# Side-chain swaps in a minibinder against ribosome-binding factor A

The target is bacterial ribosome-binding factor A.

Target sequence: MYTRSDRIRKALIKEISDIIQRHVKDPRISGIVSVTDVEVSADYKYAKTYVSVFGTEEQKEQTLEALQDSTPYIRSEIGKRVRLRYTPEIEFIRDDSLERGSRITELIDKISRGEL

Starting binder sequence: MSKEEKKAEIEELVEELIELFEEVVEKPDNRIARKIGKKLLDKIMKKFKFSDKERRAIERAEKALENPDNGSKKERKEVVKELFEDLMELIEKQ

Predicted complex (target, then binder):
Amino acid sequence: MYTRSDRIRKALIKEISDIIQRHVKDPRISGIVSVTDVEVSADYKYAKTYVSVFGTEEQKEQTLEALQDSTPYIRSEIGKRVRLRYTPEIEFIRDDSLERGSRITELIDKISRGEL
Amino acid sequence: MSKEEKKAEIEELVEELIELFEEVVEKPDNRIARKIGKKLLDKIMKKFKFSDKERRAIERAEKALENPDNGSKKERKEVVKELFEDLMELIEKQ
Repeated sequence: MYTRSDRIRKALIKEISDIIQRHVKDPRISGIVSVTDVEVSADYKYAKTYVSVFGTEEQKEQTLEALQDSTPYIRSEIGKRVRLRYTPEIEFIRDDSLERGSRITELIDKISRGEL
Repeated sequence: MSKEEKKAEIEELVEELIELFEEVVEKPDNRIARKIGKKLLDKIMKKFKFSDKERRAIERAEKALENPDNGSKKERKEVVKELFEDLMELIEKQ
């Protein structure tokens, strides 16, 4: 049995991902954006939304800026899709961990093969 | 891979590991960073040869980095740098 907090987190990950992919039309969003986690405050008034952004450093910065500018729209859409007493304020936080982990994996494999 | 190319790749590996684990220290609520970090250390210990003493030291350092009781964020980030610089030397010898 999942906690209420876990169910809300998973619902927000799913719905924010869909809103970004299908409904945010800002041209600064030039690549793939993955929502990796959502951390909801204890009072449910605030949600940190961690995103992985594919691209150059400039593309990543432009995408994050576009997402942050879109938070009023995204919050409105969340309110229609997720039944919460309060729809939390949304902050997007760039999270390079997934991309970095993939690069590290490639380096480990390359280095270990080079010794064989 | 030439010795110079191998050293450059190991240096990049260490730099990327330091960045990842500094994120783990800075943002302990980042579940993805913690999960990835643990998996990558396990992969390193499987792909490279370390003595049992070295393996235990790496495992103890990983555990300590995740515990905020082991110092300030700044202090724990310094431990991250030391761990992976030591790891670089061990991998270069292989």

Nothing here was measured: all structures and effects on binding come from computational prediction.

## Glu9→Leu

With Glu9→Leu on the binder, predicted binding is about level with the starting design, which remains the current lead. Glu9, in the binder's first helix, packs against target Lys110 and Ile111 and forms a salt bridge with the lysine. Leucine keeps only the Ile111 contact, suggesting that the bridge is dispensable.

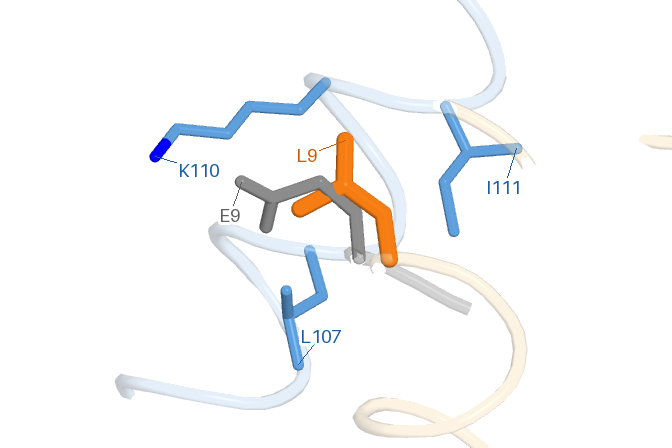
Glu9→Leu beside target Leu107, Lys110 and Ile111, with the old side chain gray, the new one orange and target residues blue. Here and below, any dashes link polar atoms that lie close in one sampled model; the text follows the consensus of the predictions, so the two can differ.

## Lys27→Ile + Asn30→Ser + Gln94→His

Lys27→Ile + Asn30→Ser + Gln94→His is a large predicted loss for binding, leaving no reliable docking arrangement. The original loop residues only graze the target: binder Lys27 at Ile93, Asn30 at Asp95 and Ser97, and Gln94 at Glu115. Such light contacts do not explain the loss.

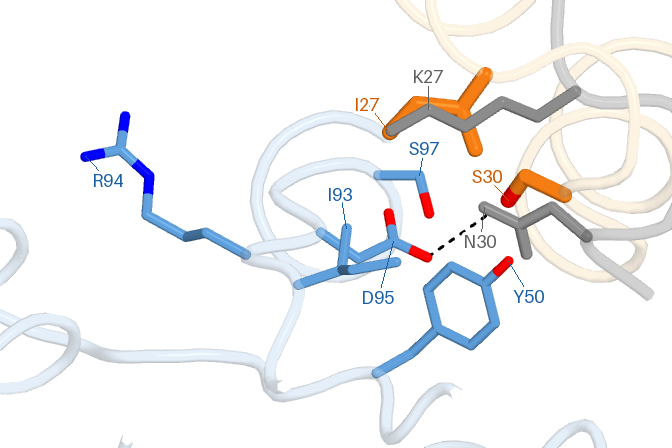
Asn30→Ser and Lys27→Ile near target Tyr50, Ile93, Arg94, Asp95 and Ser97.

## Glu16→Arg

Variant Glu16→Arg is modelled as a severely compromised binder with an uncertain position on the target. Glu16, in the binder's first helix, packs against target Arg100 and Ile104 and pairs with the arginine's charge. Reversing its charge probably turns that attraction into repulsion.

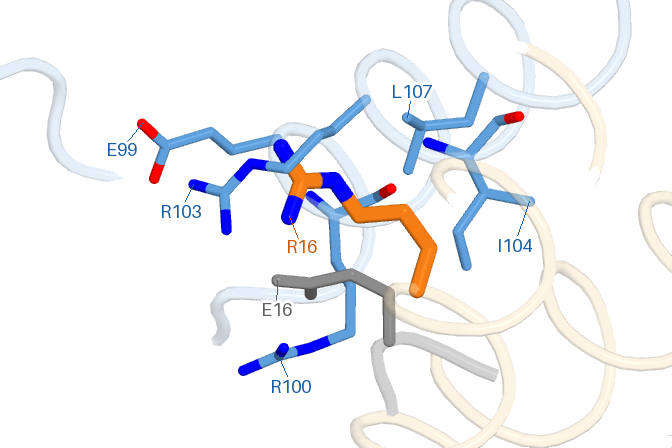
Glu16→Arg, laid onto the earlier design's pose, near target Arg100, Arg103 and Ile104.

## Ile32→Thr

The Ile32→Thr form is predicted to grip the target more tightly and becomes the current lead. Ile32, in the binder's second helix, packs against target Thr36, whereas threonine only brushes Thr36, Asp37, Asp95 and Ser97. Elsewhere, binder Met1 gains contact with target Gly114, and binder Glu9 with target Leu107. A smaller, polar side chain may suit these polar surroundings, though its own contacts do not account for the gain.

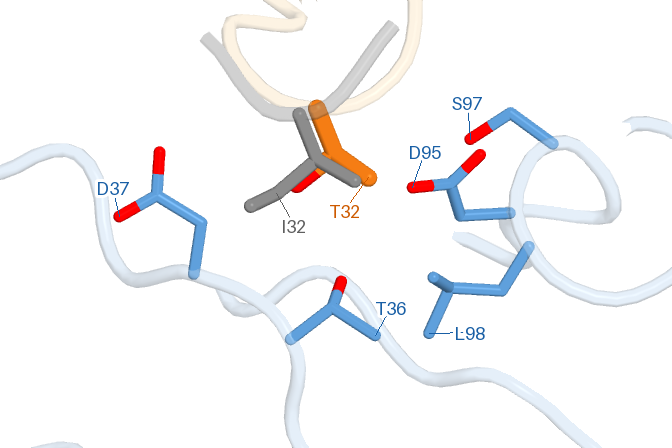
Ile32→Thr among target Thr36, Asp37, Asp95 and Ser97.

## Arg31→Tyr

If the binder takes on Arg31→Tyr, its engagement is expected to be greatly impaired. Although close to the target's positive Arg9, Arg31 in the binder's second helix forms salt bridges with target Asp37 and Glu39. Tyrosine makes no lasting contact, so this lead appears to depend on that charge pairing.

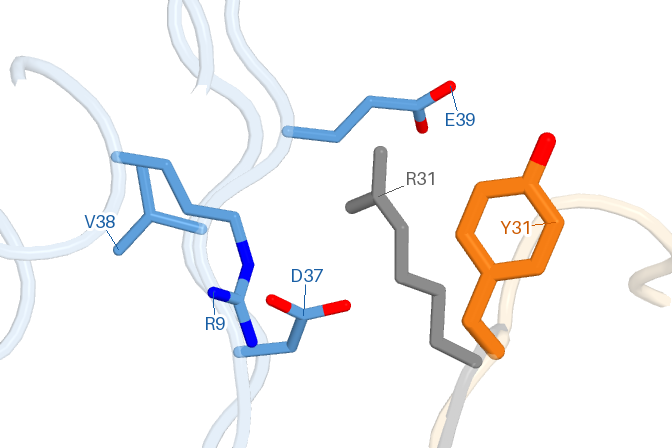
Arg31→Tyr near target Arg9, Asp37 and Glu39.

## Glu9→Met + Glu12→Ile + Asn30→Asp

With Glu9→Met + Glu12→Ile + Asn30→Asp, predicted binding falls below the current lead. The first-helix swaps keep some hydrophobic packing but remove salt bridges from binder Glu9 to target Arg103 and Lys110, and from binder Glu12 to Arg103. In the binder's loop, Asp30 replaces a hydrogen bond to target Asp95 with a nearby like charge. Any of these changes could contribute.

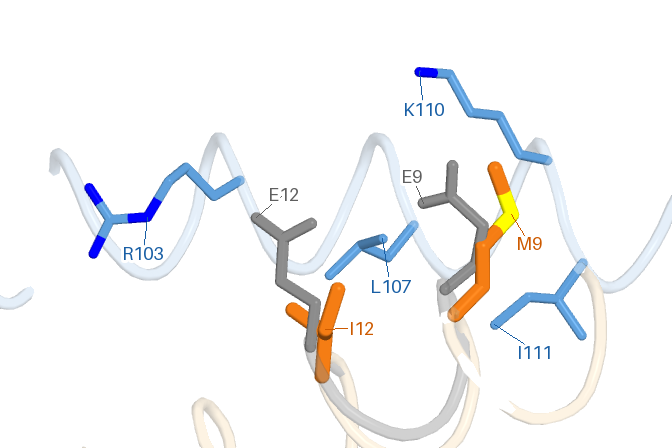
Glu9→Met and Glu12→Ile beside target Arg103, Leu107, Lys110 and Ile111.

## Glu19→Lys + Leu20→Tyr + Leu40→Lys

Glu19→Lys + Leu20→Tyr + Leu40→Lys is a major computed loss for binding, and the complex cannot be placed with confidence. In the lead, binder Glu19 lies against target Arg100, while binder Leu20 and Leu40, from separate helices, both meet target Ile104. Putting positive charge beside an arginine and polar groups into a hydrophobic patch are plausible causes, but no swap is isolated.

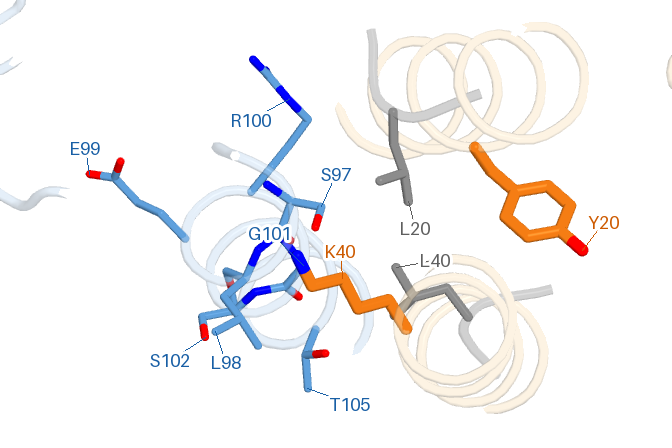
Leu20→Tyr and Leu40→Lys, laid onto the earlier design's pose, near target Ser97, Arg100, Gly101 and Thr105.

## Glu9→Leu with Thr32 present

Variant Glu9→Leu is now modelled as an improved binder and becomes the current lead. Leucine gives up the salt bridges to target Arg103 and Lys110 and retains packing on Ile111, while binder Thr32 settles against target Thr36. The local contacts offer no clear reason for the gain. The same swap is neutral in the starting design, so its value seems to depend on context.

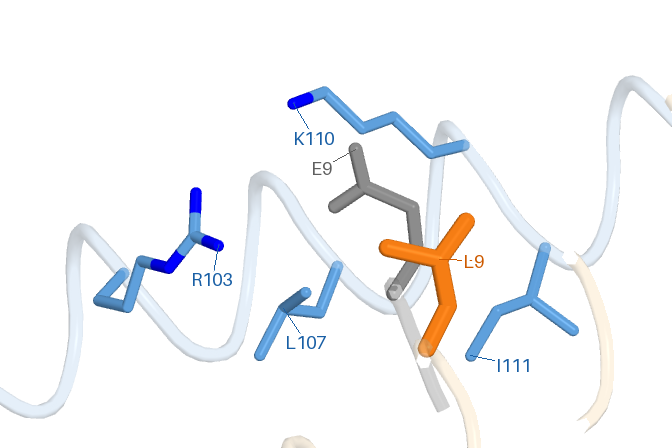
Glu9→Leu near target Arg103, Leu107, Lys110 and Ile111.

## Ile10→Met + Leu20→Gln + Lys43→His

The Ile10→Met + Leu20→Gln + Lys43→His form is predicted to hold the target far less tightly, with no dependable binding position. In the lead, binder Ile10 contacts target Ile111, and binder Leu20 contacts Ser97 and Ile104. Lys43, in the binder's second helix, lies on target Thr105 and Ile108 and bridges to Asp109. Glutamine's polarity and histidine's shorter, largely uncharged side chain may both be poor matches.

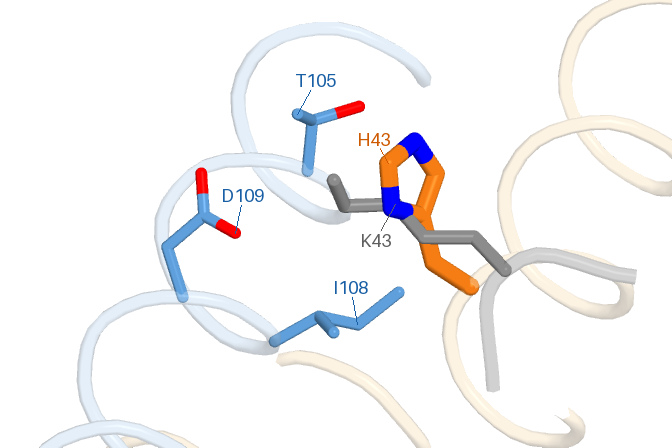
Lys43→His, laid onto the earlier design's pose, near target Thr105, Ile108 and Asp109.

## Glu12→Tyr + Glu23→Arg + Gln94→Asn

If the binder adopts Glu12→Tyr + Glu23→Arg + Gln94→Asn, its predicted engagement is sharply impaired. Binder Tyr12 keeps contact with target Leu107 but cannot bridge to Arg103. Binder Arg23 removes a like-charge approach to target Asp95 and pairs with Asp96, yet sits near the positive Arg100. Binder Asn94 loses a faint contact with target Glu115, and binder Asp29 loses its bridge to target Lys48. The new salt bridges apparently fail to compensate.

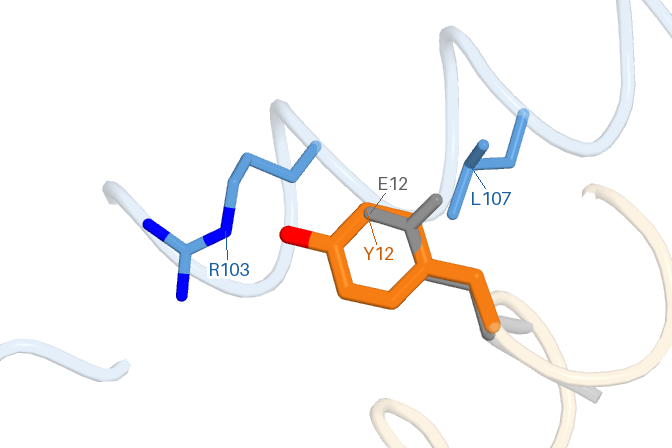
Glu12→Tyr beside target Arg103 and Leu107.

## Glu12→Asp + Asp29→Glu + Leu40→Phe

With Glu12→Asp + Asp29→Glu + Leu40→Phe, computed binding drops far below the current lead. The shorter binder Asp12 no longer bridges to target Arg103. Binder Glu29 makes no stable contact, whereas Asp29 pairs with target Lys48 and hydrogen-bonds to Tyr50. Binder Phe40 adds packing on target Ile108, but binder Lys47 loses contact with Ile108 and Ser112. Side-chain length may matter even when charge is conserved.

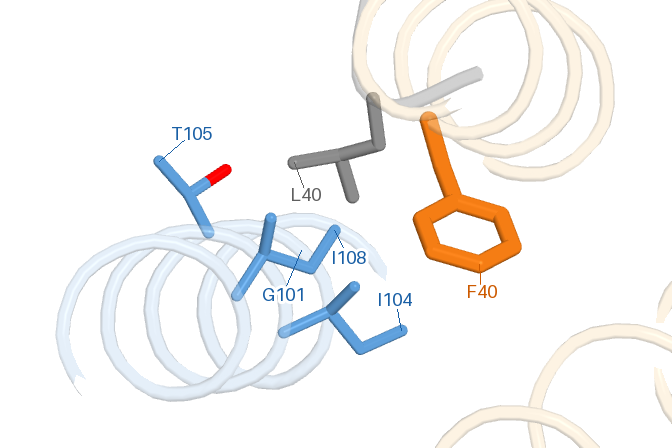
Leu40→Phe among target Gly101, Ile104, Thr105 and Ile108.

## Arg31→Gln

Arg31→Gln is a large predicted loss for binding. Glutamine forfeits the salt bridges to target Asp37 and Glu39 and only skims Asp37. Binder Asp29 also loses its bonds to target Lys48 and Tyr50 and sits near the like charge of Glu39. Arg31 may therefore help this binder aspartate tolerate an acidic patch.

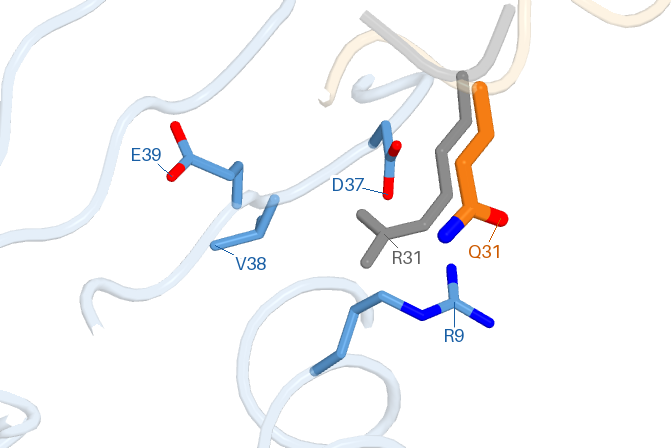
Arg31→Gln near target Arg9, Asp37 and Glu39.

## Leu20→Phe + Asp29→Gly + Arg31→Gln

Variant Leu20→Phe + Asp29→Gly + Arg31→Gln is modelled as an improved binder and becomes the current lead. Binder Phe20 keeps contact with target Ser97 and Ile104 and adds Arg100. Binder Gly29 gives up the aspartate's bonds, while Gln31 packs against target Arg9 and forms a backbone hydrogen bond with Asp37. Binder Thr32 gains hydrogen bonds to target Thr36 and Asp37.

Since Arg31→Gln alone is strongly unfavorable, its partners must change its setting or outweigh its cost. Removing the charge at binder position 29 may make the arginine unnecessary and let the binder settle against the target's strand, but the contributions of Gly29 and Phe20 cannot be separated.

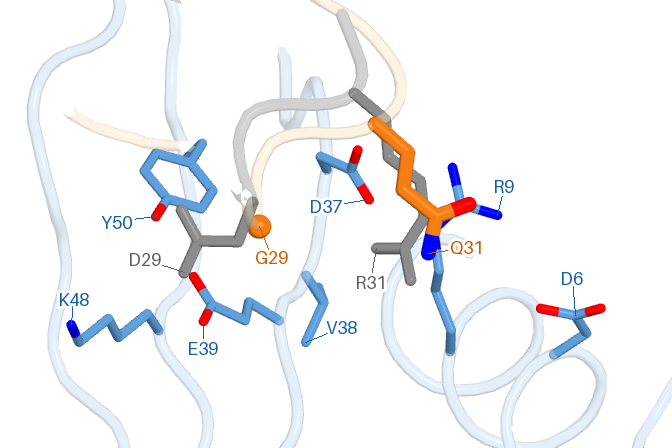
Arg31→Gln and Asp29→Gly near target Arg9, Asp37, Glu39, Lys48 and Tyr50.

## Leu9→Ser

The Leu9→Ser form is predicted to grip about as tightly as the current lead, which is retained. Serine still touches target Ile111 and trades packing on Lys110 for a hydrogen bond. A large hydrophobic side chain appears unnecessary at this binder position.

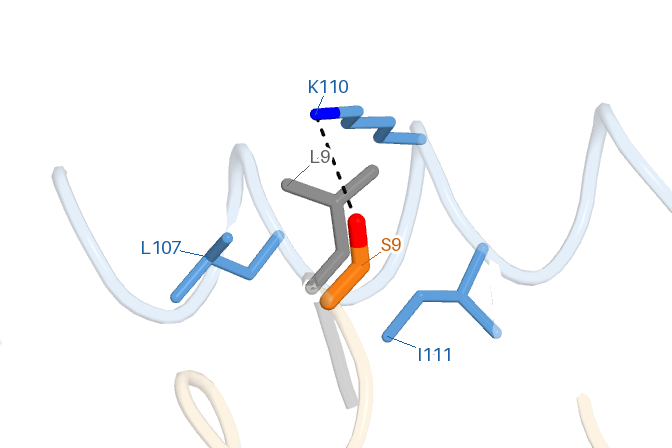
Leu9→Ser beside target Leu107, Lys110 and Ile111.

## Ile36→Leu

If the binder takes on Ile36→Leu, its engagement is expected to be preserved, and the lead is unchanged. Both side chains pack against target Leu98 from the binder's second helix, consistent with their similar size and hydrophobicity.

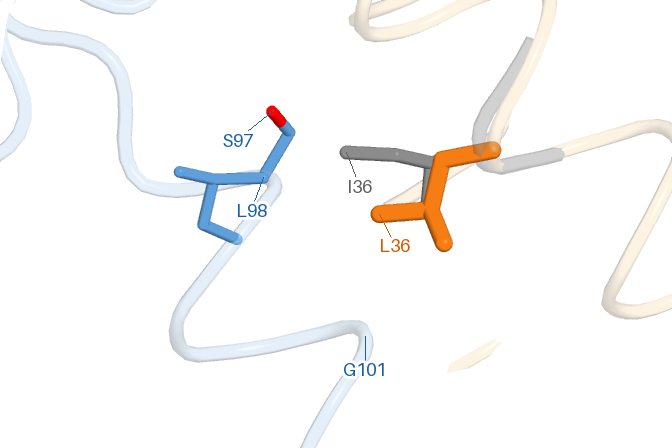
Ile36→Leu near target Ser97, Leu98 and Gly101.

## Leu9→Glu + Glu19→Asp + Phe48→Met

With Leu9→Glu + Glu19→Asp + Phe48→Met, predicted binding is lower than for the current lead. Binder Glu9 regains its salt bridge to target Lys110, and binder Asp19 exchanges packing on Arg100 for a backbone hydrogen bond. Phe48, in a binder loop, rests on target Ile108, Ile111 and Ser112, whereas methionine only grazes the last two. Binder Leu13 also loses contact with target Ile104. Reduced packing may explain the decline, without implicating any one swap.

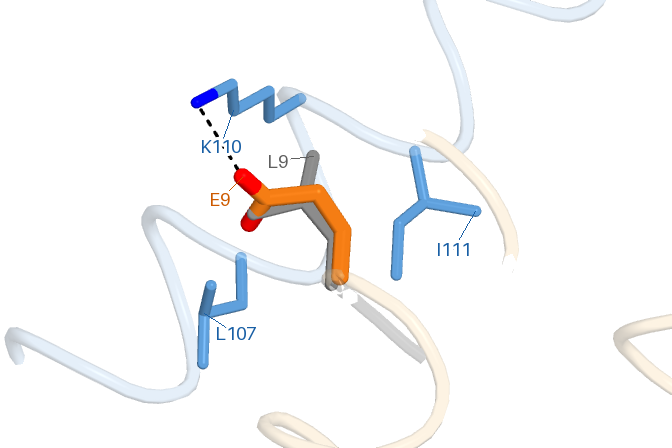
Leu9→Glu beside target Leu107, Lys110 and Ile111.

## The best design

The best candidate carries Glu9→Leu + Leu20→Phe + Asp29→Gly + Arg31→Gln + Ile32→Thr. It is predicted to bind far better than the starting design, with a confidently modelled interface.

Final binder sequence: MSKEEKKALIEELVEELIEFFEEVVEKPGNQTARKIGKKLLDKIMKKFKFSDKERRAIERAEKALENPDNGSKKERKEVVKELFEDLMELIEKQ

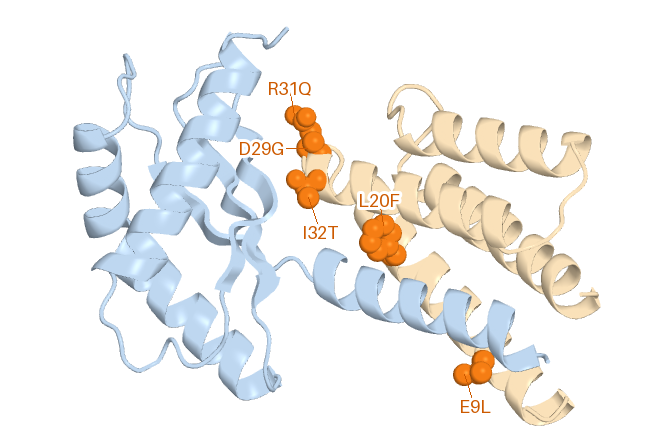
The whole final complex, with the target pale blue, the binder pale orange and side chains that differ from the start as orange spheres.

## What the target wants from a binder

The predictions favor hydrophobic coverage of the target helix bearing Ile104, Leu107, Ile108 and Ile111. Binder Ile10, Leu13, Leu17, Phe20, Leu40, Ile44 and Phe48 supply it, although none is tested alone. Binder position 36 accepts isoleucine or leucine against target Leu98, and position 9 accepts leucine or serine.

Complementary charges flank this patch: binder Glu16 pairs with target Arg100, Glu12 with Arg103, Lys43 with Asp109, and Lys6 with Glu115. The evidence is clearest for Glu16, though every candidate that replaces Glu12 also fares worse. Against target Thr36 and Asp37, the predictions favor a small polar threonine at binder position 32, with Gly29 and Gln31 in a design that also carries Phe20.

The predictions argue against a positive charge at binder position 16, and against replacing Arg31 on its own while Asp29 remains. More tentatively, because the swaps occur only in combination, they discourage polar or charged side chains at binder positions 20 and 40 and loss of the aromatic ring at position 48.